# Mutations in a nanobody designed against a DUF6881 protein

The target was a DUF6881 domain-containing protein from Burkholderiaceae.

Target sequence: MIYVCVRWIHAIPSEPVFIYSEIDPDNFELRKVEVCADGRMGLSDGANSDGETMLSTEPLPSLQEIATDPQFVPVEITQEEFEMMWPAALLMRRA

Starting nanobody, numbered sequentially along the chain: QVQLQESGGGLVQPGGSLRLSCAASGFTFSDYDMSWVRQAPGEGREWVSYISSDGSTTYYADSVKGRFTIARDNVKNTLYLLMDSLKSDDTAVYYCARIPGSSPAARLLIVFDVWGQGTQVTVSS

The predicted pose of the binder on its target:
């Protein structure tokens, strides 16, 4: 398992600025958390979603490939860092 | 002002066809990859199809492969979705969406920086 946070640099308050992904050994996205600049959070695990967050249906590119686009700043994170975001997204989505 | 506006939705019988259009304004359309995304009643959003900025590369969700065709006209600044062999499961609001940058990362992260307002497609017998 690999855990990644991608910062997406833009000025749109309603779109995600941080994208957290849980990625399996075959590079498929299993869970995603999106954090918007306006404080909204979204999540998906494929079966359950906030209605707006969509999992990738293809293998994700490597962090190096993502980083070739300067609007994205990817970093590998720990499982613990991801697991802090998942319950927070469940709670904040309902607020 | 950057804007996407969909049209061409409507009521159609199963097995029928529709052509959706998306008019782009306020930006250089030919610089951007584009997608169609749909949302059925009571369900989450589903990515449908992708087309590269020059139109040379297309991808489709498995659920629509072989039935839907994405196209673009960079002279008229218009994105199209030709839908054939429509099924009740295709009933949804269809959105065109702009992919930020012309890179695989944005497509595979499933992020969009401009959305249209959507057009309703209803497939009913």
């Amino acid at each position: 398992m690999i855990y990644v946070c991608v910062r997406w640099i833009h000025a749109i308050p309603s779109e995600p600025v941080f994208i957290y992904s849980e990625i399996d050994p075959d590079n498929f996205e299993l869970r995603k958390v999106e954090v918007c600049a306006d404080g909204r959070m979204g999540l998906s695990d494929g079966a359950n979603s906030d209605g707006e967050t969509m999992l990738s249906t293809e293998p994700l590119p490597s962090l190096q490939e993502i980083a070739t686009d300067p609007q994205f700043v990817p970093v590998e994170i720990t499982q613990e860092e991801f697991e802090m975001m998942w319950p927070a997204a469940l709670l904040m989505r309902r607020a | 002002q950057v804007q996407l506006q969909e049209s061409g939705g409507g009521l159609v019988q199963p097995g029928g066809s529709l052509r959706l259009s998306c008019a782009a304004s306020g930006f250089t359309f030919s610089d951007y990859d584009m997608s169609w995304v749909r949302q059925a009643p009571g369900e989450g959003r589903e990515w449908v199809s992708y087309i590269s900025s020059d139109g040379s590369t297309t991808y489709y969700a498995d659920s629509v492969k072989g039935r839907f065709t994405i196209a673009r006209d960079n002279v008229k600044n218009t994105l199209y979705l030709l839908m054939d062999s429509l099924k009740s499961d295709d009933t949804a609001v269809y959105y065109c969406a702009r992919i930020p940058g012309s890179s695989p990362a944005a497509r595979l992260l499933i992020v969009f920086d401009v959305w249209g307002q959507g057009t309703q497609v209803t497939v009913s017998s």

All structures were modeled, and every effect on binding is a prediction drawn from them rather than a measurement.

## A to R at position 105

With A to R at position 105, in the CDR3 loop, the binder ended up with far weaker predicted binding than the starting sequence. A105 had rested against target I66 and F72, whereas the arginine design could not be placed reliably on the target. A long, charged side chain probably did not suit this hydrophobic spot.

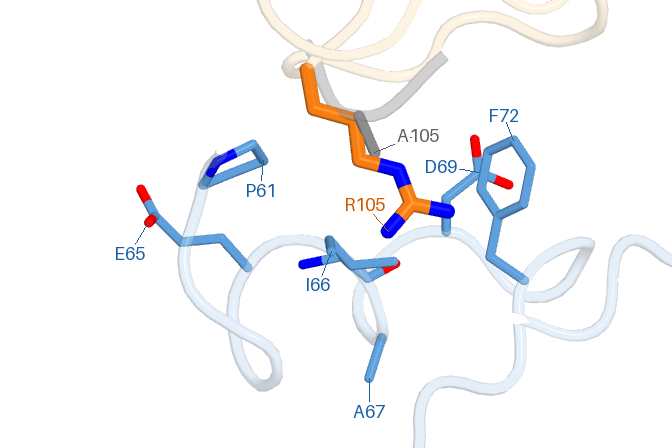
A to R at position 105, overlaid on the parent pose, with the old side chain gray, the new one orange, and target residues, including I66, D69 and F72, blue. Here and below, any dashes link polar atoms that lie close in one sampled model; some don't hold up in repeat predictions, and the text doesn't count them.

## L to T at position 109

In this binder, L to T at position 109 sharply reduced predicted binding. L109, also in CDR3, had contacted target V6 and F72, and its backbone had hydrogen-bonded to target K32. The mutant gave no dependable model of the complex. Threonine is shorter and more polar, and may have left this nonpolar surface poorly covered.

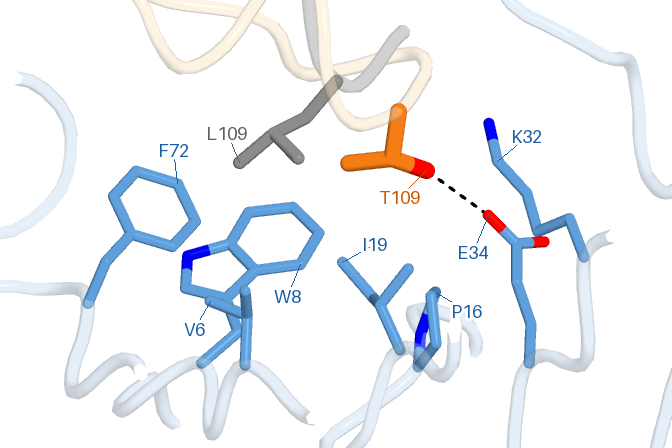
L to T at position 109, with target residues including V6, K32 and F72.

## P to A at position 100

Checked in silico, P to A at position 100 looked like a downgrade. This CDR3 proline had lain against target W8 and Q71, with a backbone hydrogen bond to Q71. Alanine kept only the W8 contact, and binder A105 lost touch with target I66. The proline ring may have both supplied contact surface and held the loop in shape.

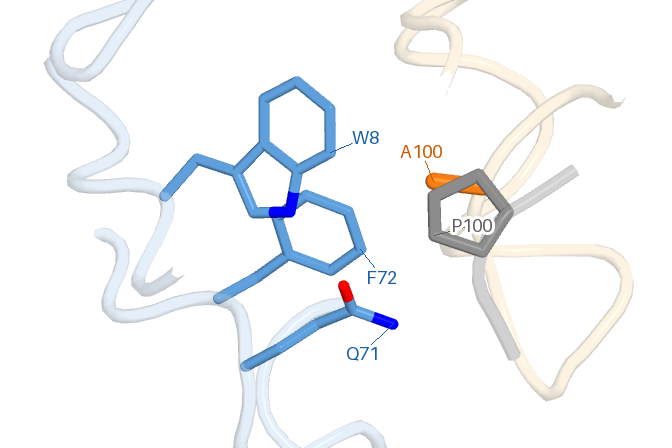
P to A at position 100, with target W8, Q71 and F72.

## P to E at position 100

The predicted outcome for P to E at position 100, relative to the parent sequence, was a large loss. Where proline had engaged target W8 and Q71, the glutamate design had no well-defined binding mode. Removing the ring's restraint while placing a charge near an aromatic side chain was a plausible cause.

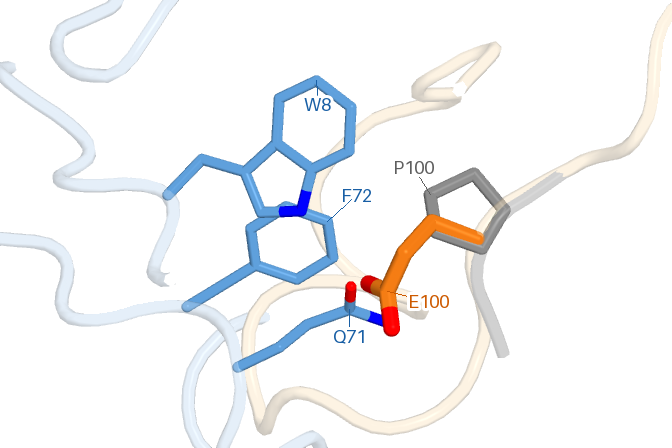
P to E at position 100, overlaid on the parent pose, with target W8, Q71 and F72.

## A to M at position 105

Once A to M at position 105 was in the sequence, computed affinity was much lower. Methionine retained alanine's contacts with target I66 and F72 and also reached P61 and E65, so the contacts alone did not explain the loss. Together with the arginine result, this suggested that the site suited a small side chain.

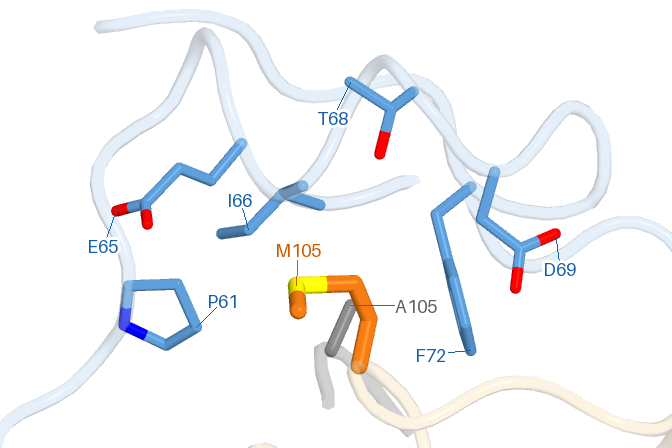
A to M at position 105, with target residues including P61, E65, I66 and F72.

## R to P at position 107

As for R to P at position 107, the binder ended up binding far worse in the prediction. R107 in CDR3 had formed a salt bridge with target E58, and no reliable complex emerged for the mutant. Proline removes the positive charge and also restricts the backbone, and either change could have been responsible.

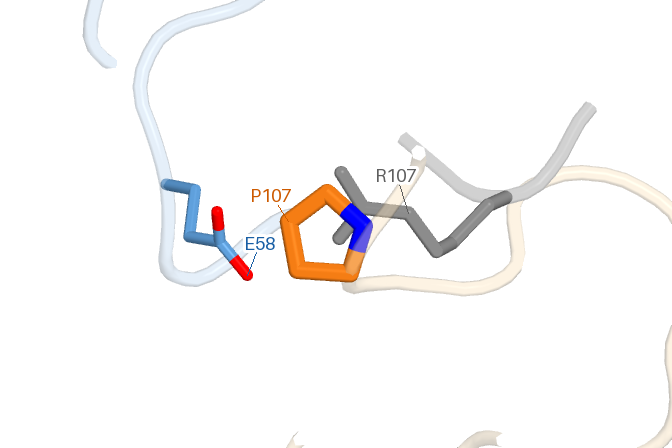
R to P at position 107, overlaid on the parent pose, with target E58.

## V to F at position 111

In this nanobody, V to F at position 111 greatly weakened modeled binding. The CDR3 valine had sat against the aromatic rings of target W8 and F72, but with phenylalanine the binder's placement became uncertain. Since both side chains are hydrophobic, size or shape was the likelier problem.

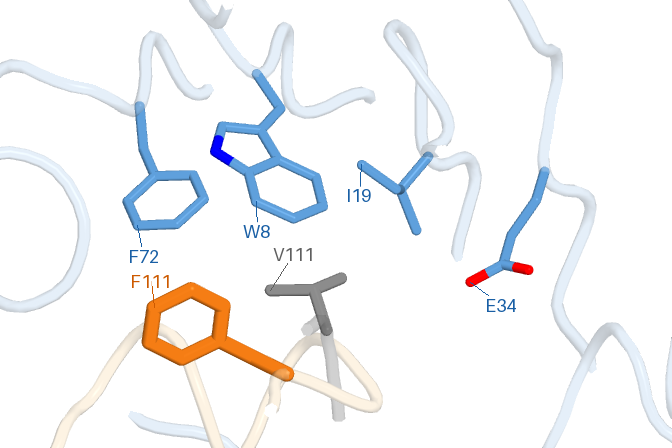
V to F at position 111, with target W8, I19, E34 and F72.

## A to W at position 106

Tested computationally, A to W at position 106 appeared to be a major downgrade. A106 in CDR3 had touched target F72, and the tryptophan design found no convincing bound arrangement. An indole in place of a methyl group probably kept the loop from lying close to the target.

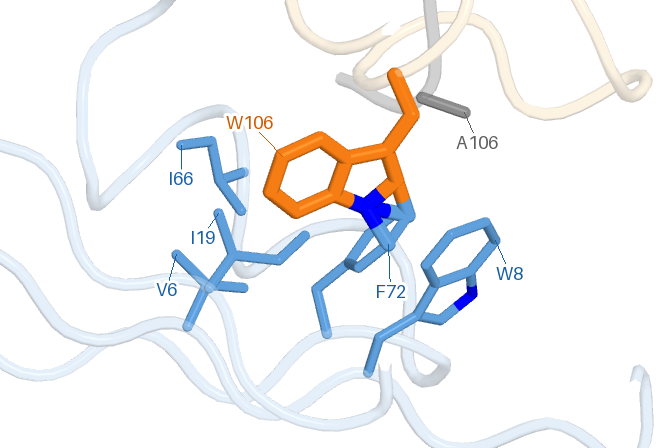
A to W at position 106, with target residues including W8, I66 and F72.

## I to L at position 110

The predicted outcome for I to L at position 110, compared with the still unchanged parent sequence, was a gain. Like isoleucine, leucine at this CDR3 position contacted target M54 and S56, while the neighboring binder residue L109 lost its contact with target V6. The contacts did not account for the gain, although moving the side-chain branch away from the backbone may have eased the fit. This design became the parent sequence.

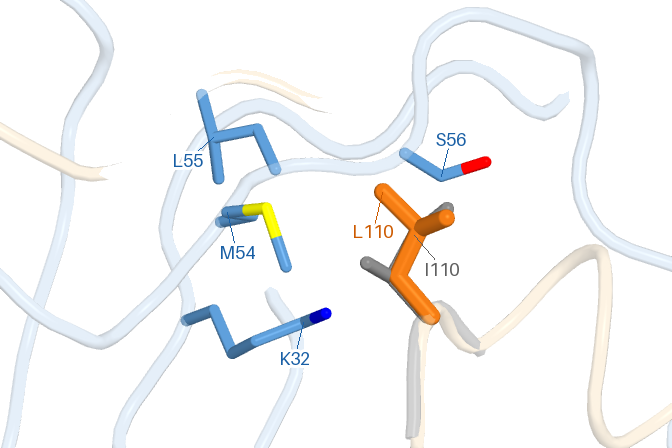
I to L at position 110, with target K32, M54, L55 and S56.

## L to F at position 109

Once L to F at position 109 was introduced, expected affinity fell far below that of the new parent sequence. The backbone hydrogen bond to target K32 survived, but the side chain exchanged target F72 for V6, L60 and I66. Binder P100 also stopped packing against target Q71, and binder L110 against target S56. The ring may have displaced the loop. With threonine also disfavored, the site seemed to prefer leucine's size and aliphatic character.

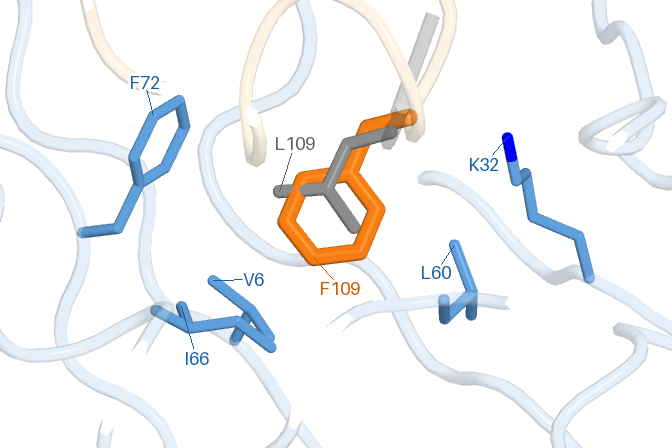
L to F at position 109, with target V6, K32, L60, I66 and F72.

## D to M at position 113

With D to M at position 113, the binder ended up with much poorer predicted binding. D113, late in CDR3, had leaned against target W8, and the methionine design could not be positioned with confidence. That contact did not explain the preference for aspartate, whose short length or charge may have mattered to the loop.

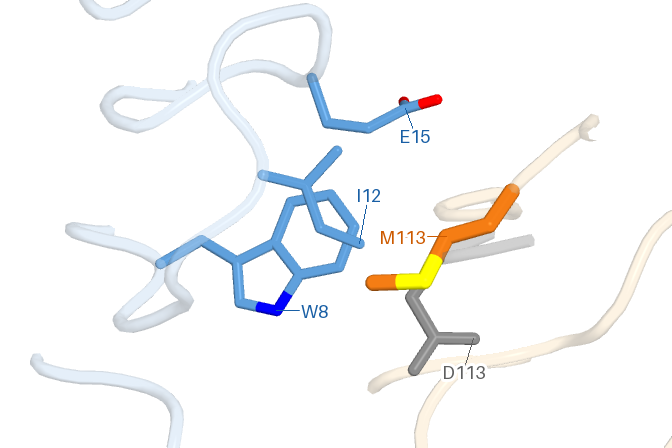
D to M at position 113, with target W8, I12 and E15.

## L to I at position 108

In this binder, L to I at position 108 boosted predicted binding. Isoleucine preserved this CDR3 position's backbone hydrogen bond to target S56 and its packing against target E58 and P61, while binder L110 ceased to touch S56. No new contact explained the improvement, but branching next to the backbone might have steadied the loop. The design became the parent sequence, carrying both I108 and L110.

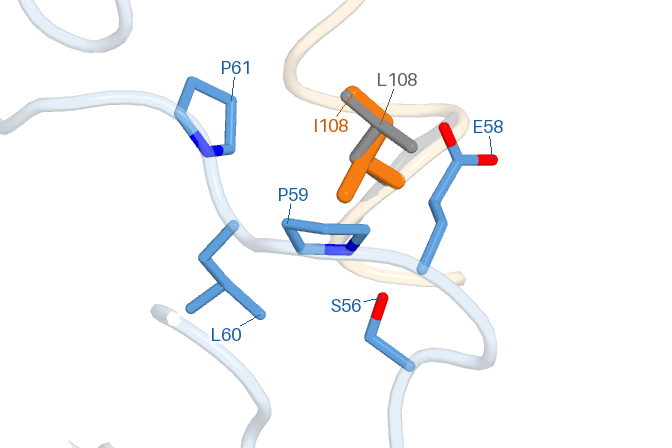
L to I at position 108, with target residues including S56, E58 and P61.

## P to W at position 100

Checked in silico, P to W at position 100 looked like a severe downgrade from the updated parent sequence. Tryptophan kept the packing and backbone hydrogen bond with target Q71 but lost target W8. Binder D113 also traded W8 for target I12, and binder I108 gained target L60. The bulky residue appeared to loosen the loop's hold on W8.

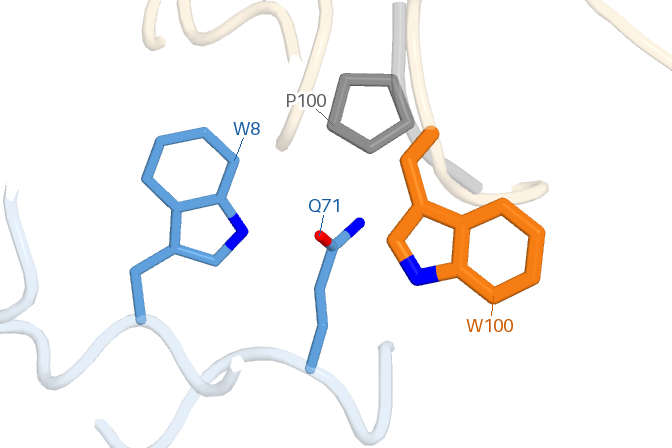
P to W at position 100, with target W8 and Q71.

## P to A at position 100, with I108 and L110 present

The computed outcome for P to A at position 100, against the doubly mutated parent sequence, was again a loss. This time alanine retained both the contact with target W8 and the backbone hydrogen bond to target Q71. It no longer packed against Q71, however, and binder D113 lost W8. Since alanine was disfavored with or without the hydrogen bond, proline's advantage probably lay in its ring.

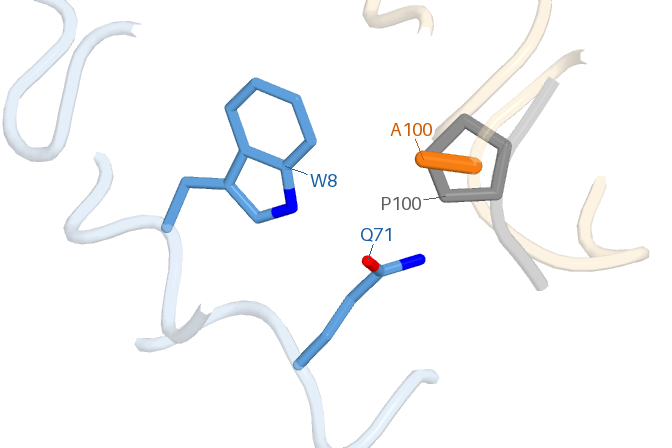
P to A at position 100, with target W8 and Q71.

## D to F at position 113

Once D to F at position 113 was in place, predicted affinity was far lower. Phenylalanine kept aspartate's contact with target W8 and added target H10, I12 and E15, while binder I108 picked up target L60. The wider contacts offered no clear reason for the decline. As with methionine, a larger hydrophobic residue seemed a poor substitute for the short acidic one.

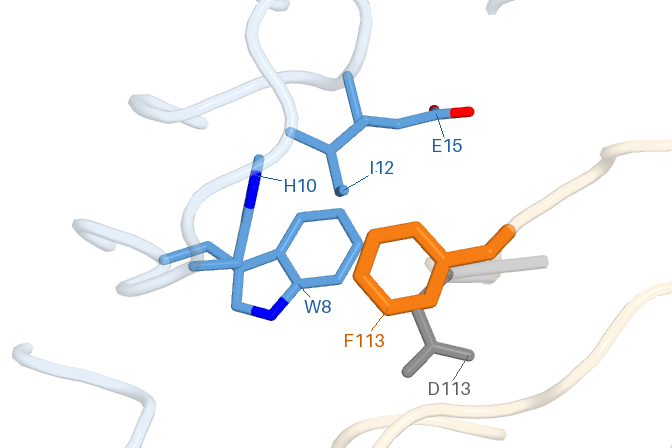
D to F at position 113, with target W8, H10, I12 and E15.

## D to Y at position 113

As for D to Y at position 113, the binder was predicted to bind much worse. Aspartate had touched target W8, but the tyrosine complex was too uncertain for contacts to be assigned. A hydroxyl on the ring brought no rescue, consistent with a preference for aspartate's size or charge.

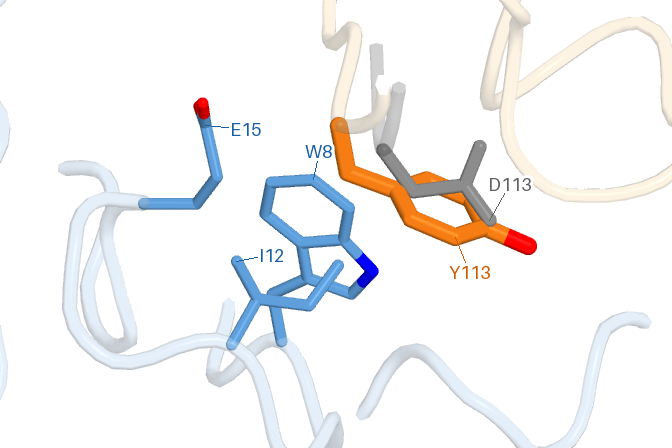
D to Y at position 113, with target W8, I12 and E15.

## S to R at position 103

In this nanobody, S to R at position 103 strongly reduced computed binding. S103 in CDR3 had touched and hydrogen-bonded to target D69. Although arginine could in principle pair with that aspartate, the design yielded no trustworthy bound structure. Its bulk may have outweighed any charge attraction.

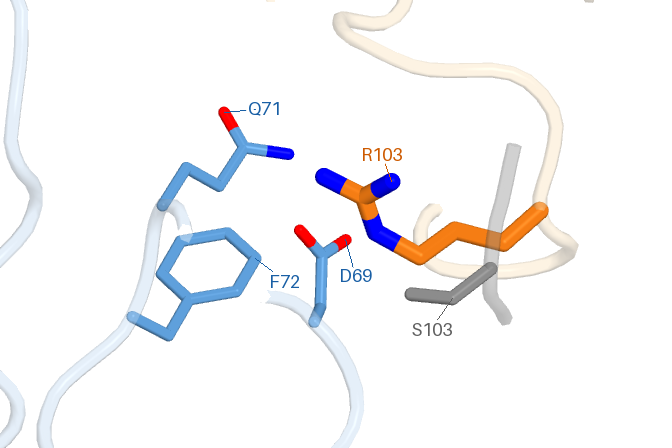
S to R at position 103, overlaid on the parent pose, with target D69, Q71 and F72.

## S to G at position 103

Examined in silico, S to G at position 103 looked about neutral. Glycine gave up serine's interactions with target D69 and made no persistent contact of its own. The hydrogen bond therefore seemed dispensable, so its loss was unlikely to explain the arginine result. The parent sequence kept S103.

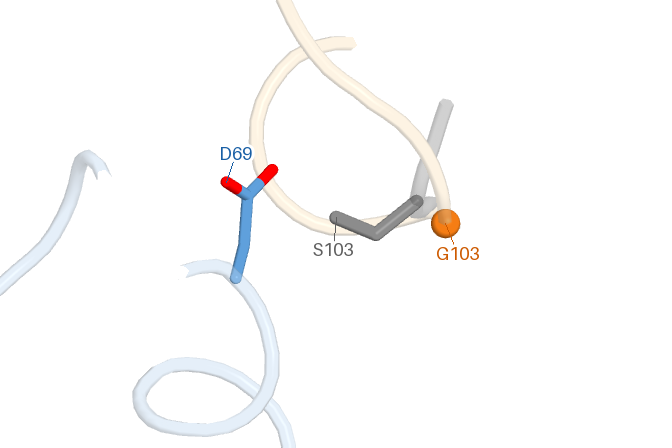
S to G at position 103, with target D69.

## The resulting design

The best design combined I to L at position 110 with L to I at position 108. It was predicted to bind far better than the starting nanobody, and its interface was modeled with confidence.

Final sequence: QVQLQESGGGLVQPGGSLRLSCAASGFTFSDYDMSWVRQAPGEGREWVSYISSDGSTTYYADSVKGRFTIARDNVKNTLYLLMDSLKSDDTAVYYCARIPGSSPAARILLVFDVWGQGTQVTVSS

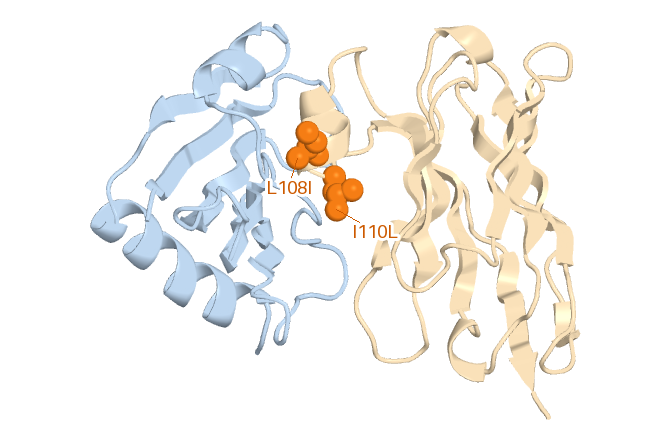
The whole final complex, with the target pale blue, the binder pale orange, and the mutated binder side chains I108 and L110 as orange spheres.

## What the predictions favored against this target

The predictions favored a closely fitted, largely aliphatic CDR3. Binder A105, A106, L109 and V111 converged on target F72, while binder P100, V111 and D113 met target W8. Among the residues tried, the preferences were proline at 100, alanine at 105 and 106, leucine at 109, valine at 111 and aspartate at 113. Both gains came from changing branching at constant size, with I108 against target E58 and P61, and L110 against target M54.

Binder R107 supplied a salt bridge to target E58, though only proline was tested in its place. Backbone hydrogen bonds tied binder positions 100, 108 and 109 to target Q71, S56 and K32, respectively, and position 103 accepted either serine or glycine. Binder F112 and framework residues V37 and R45 contacted target M54, binder Q39 and R45 hydrogen-bonded to target G51, and binder W115 to target E15. These last positions were never mutated, so their preferences remained unknown.

The changes to avoid, according to the predictions, were larger side chains at 103, 105, 106, 109, 111 and 113, a small polar residue at 109, proline at 107, and replacement of P100. Bulkier residues lowered predicted binding even when they touched more of the target, which suggested that this surface rewarded a precise fit over added contact.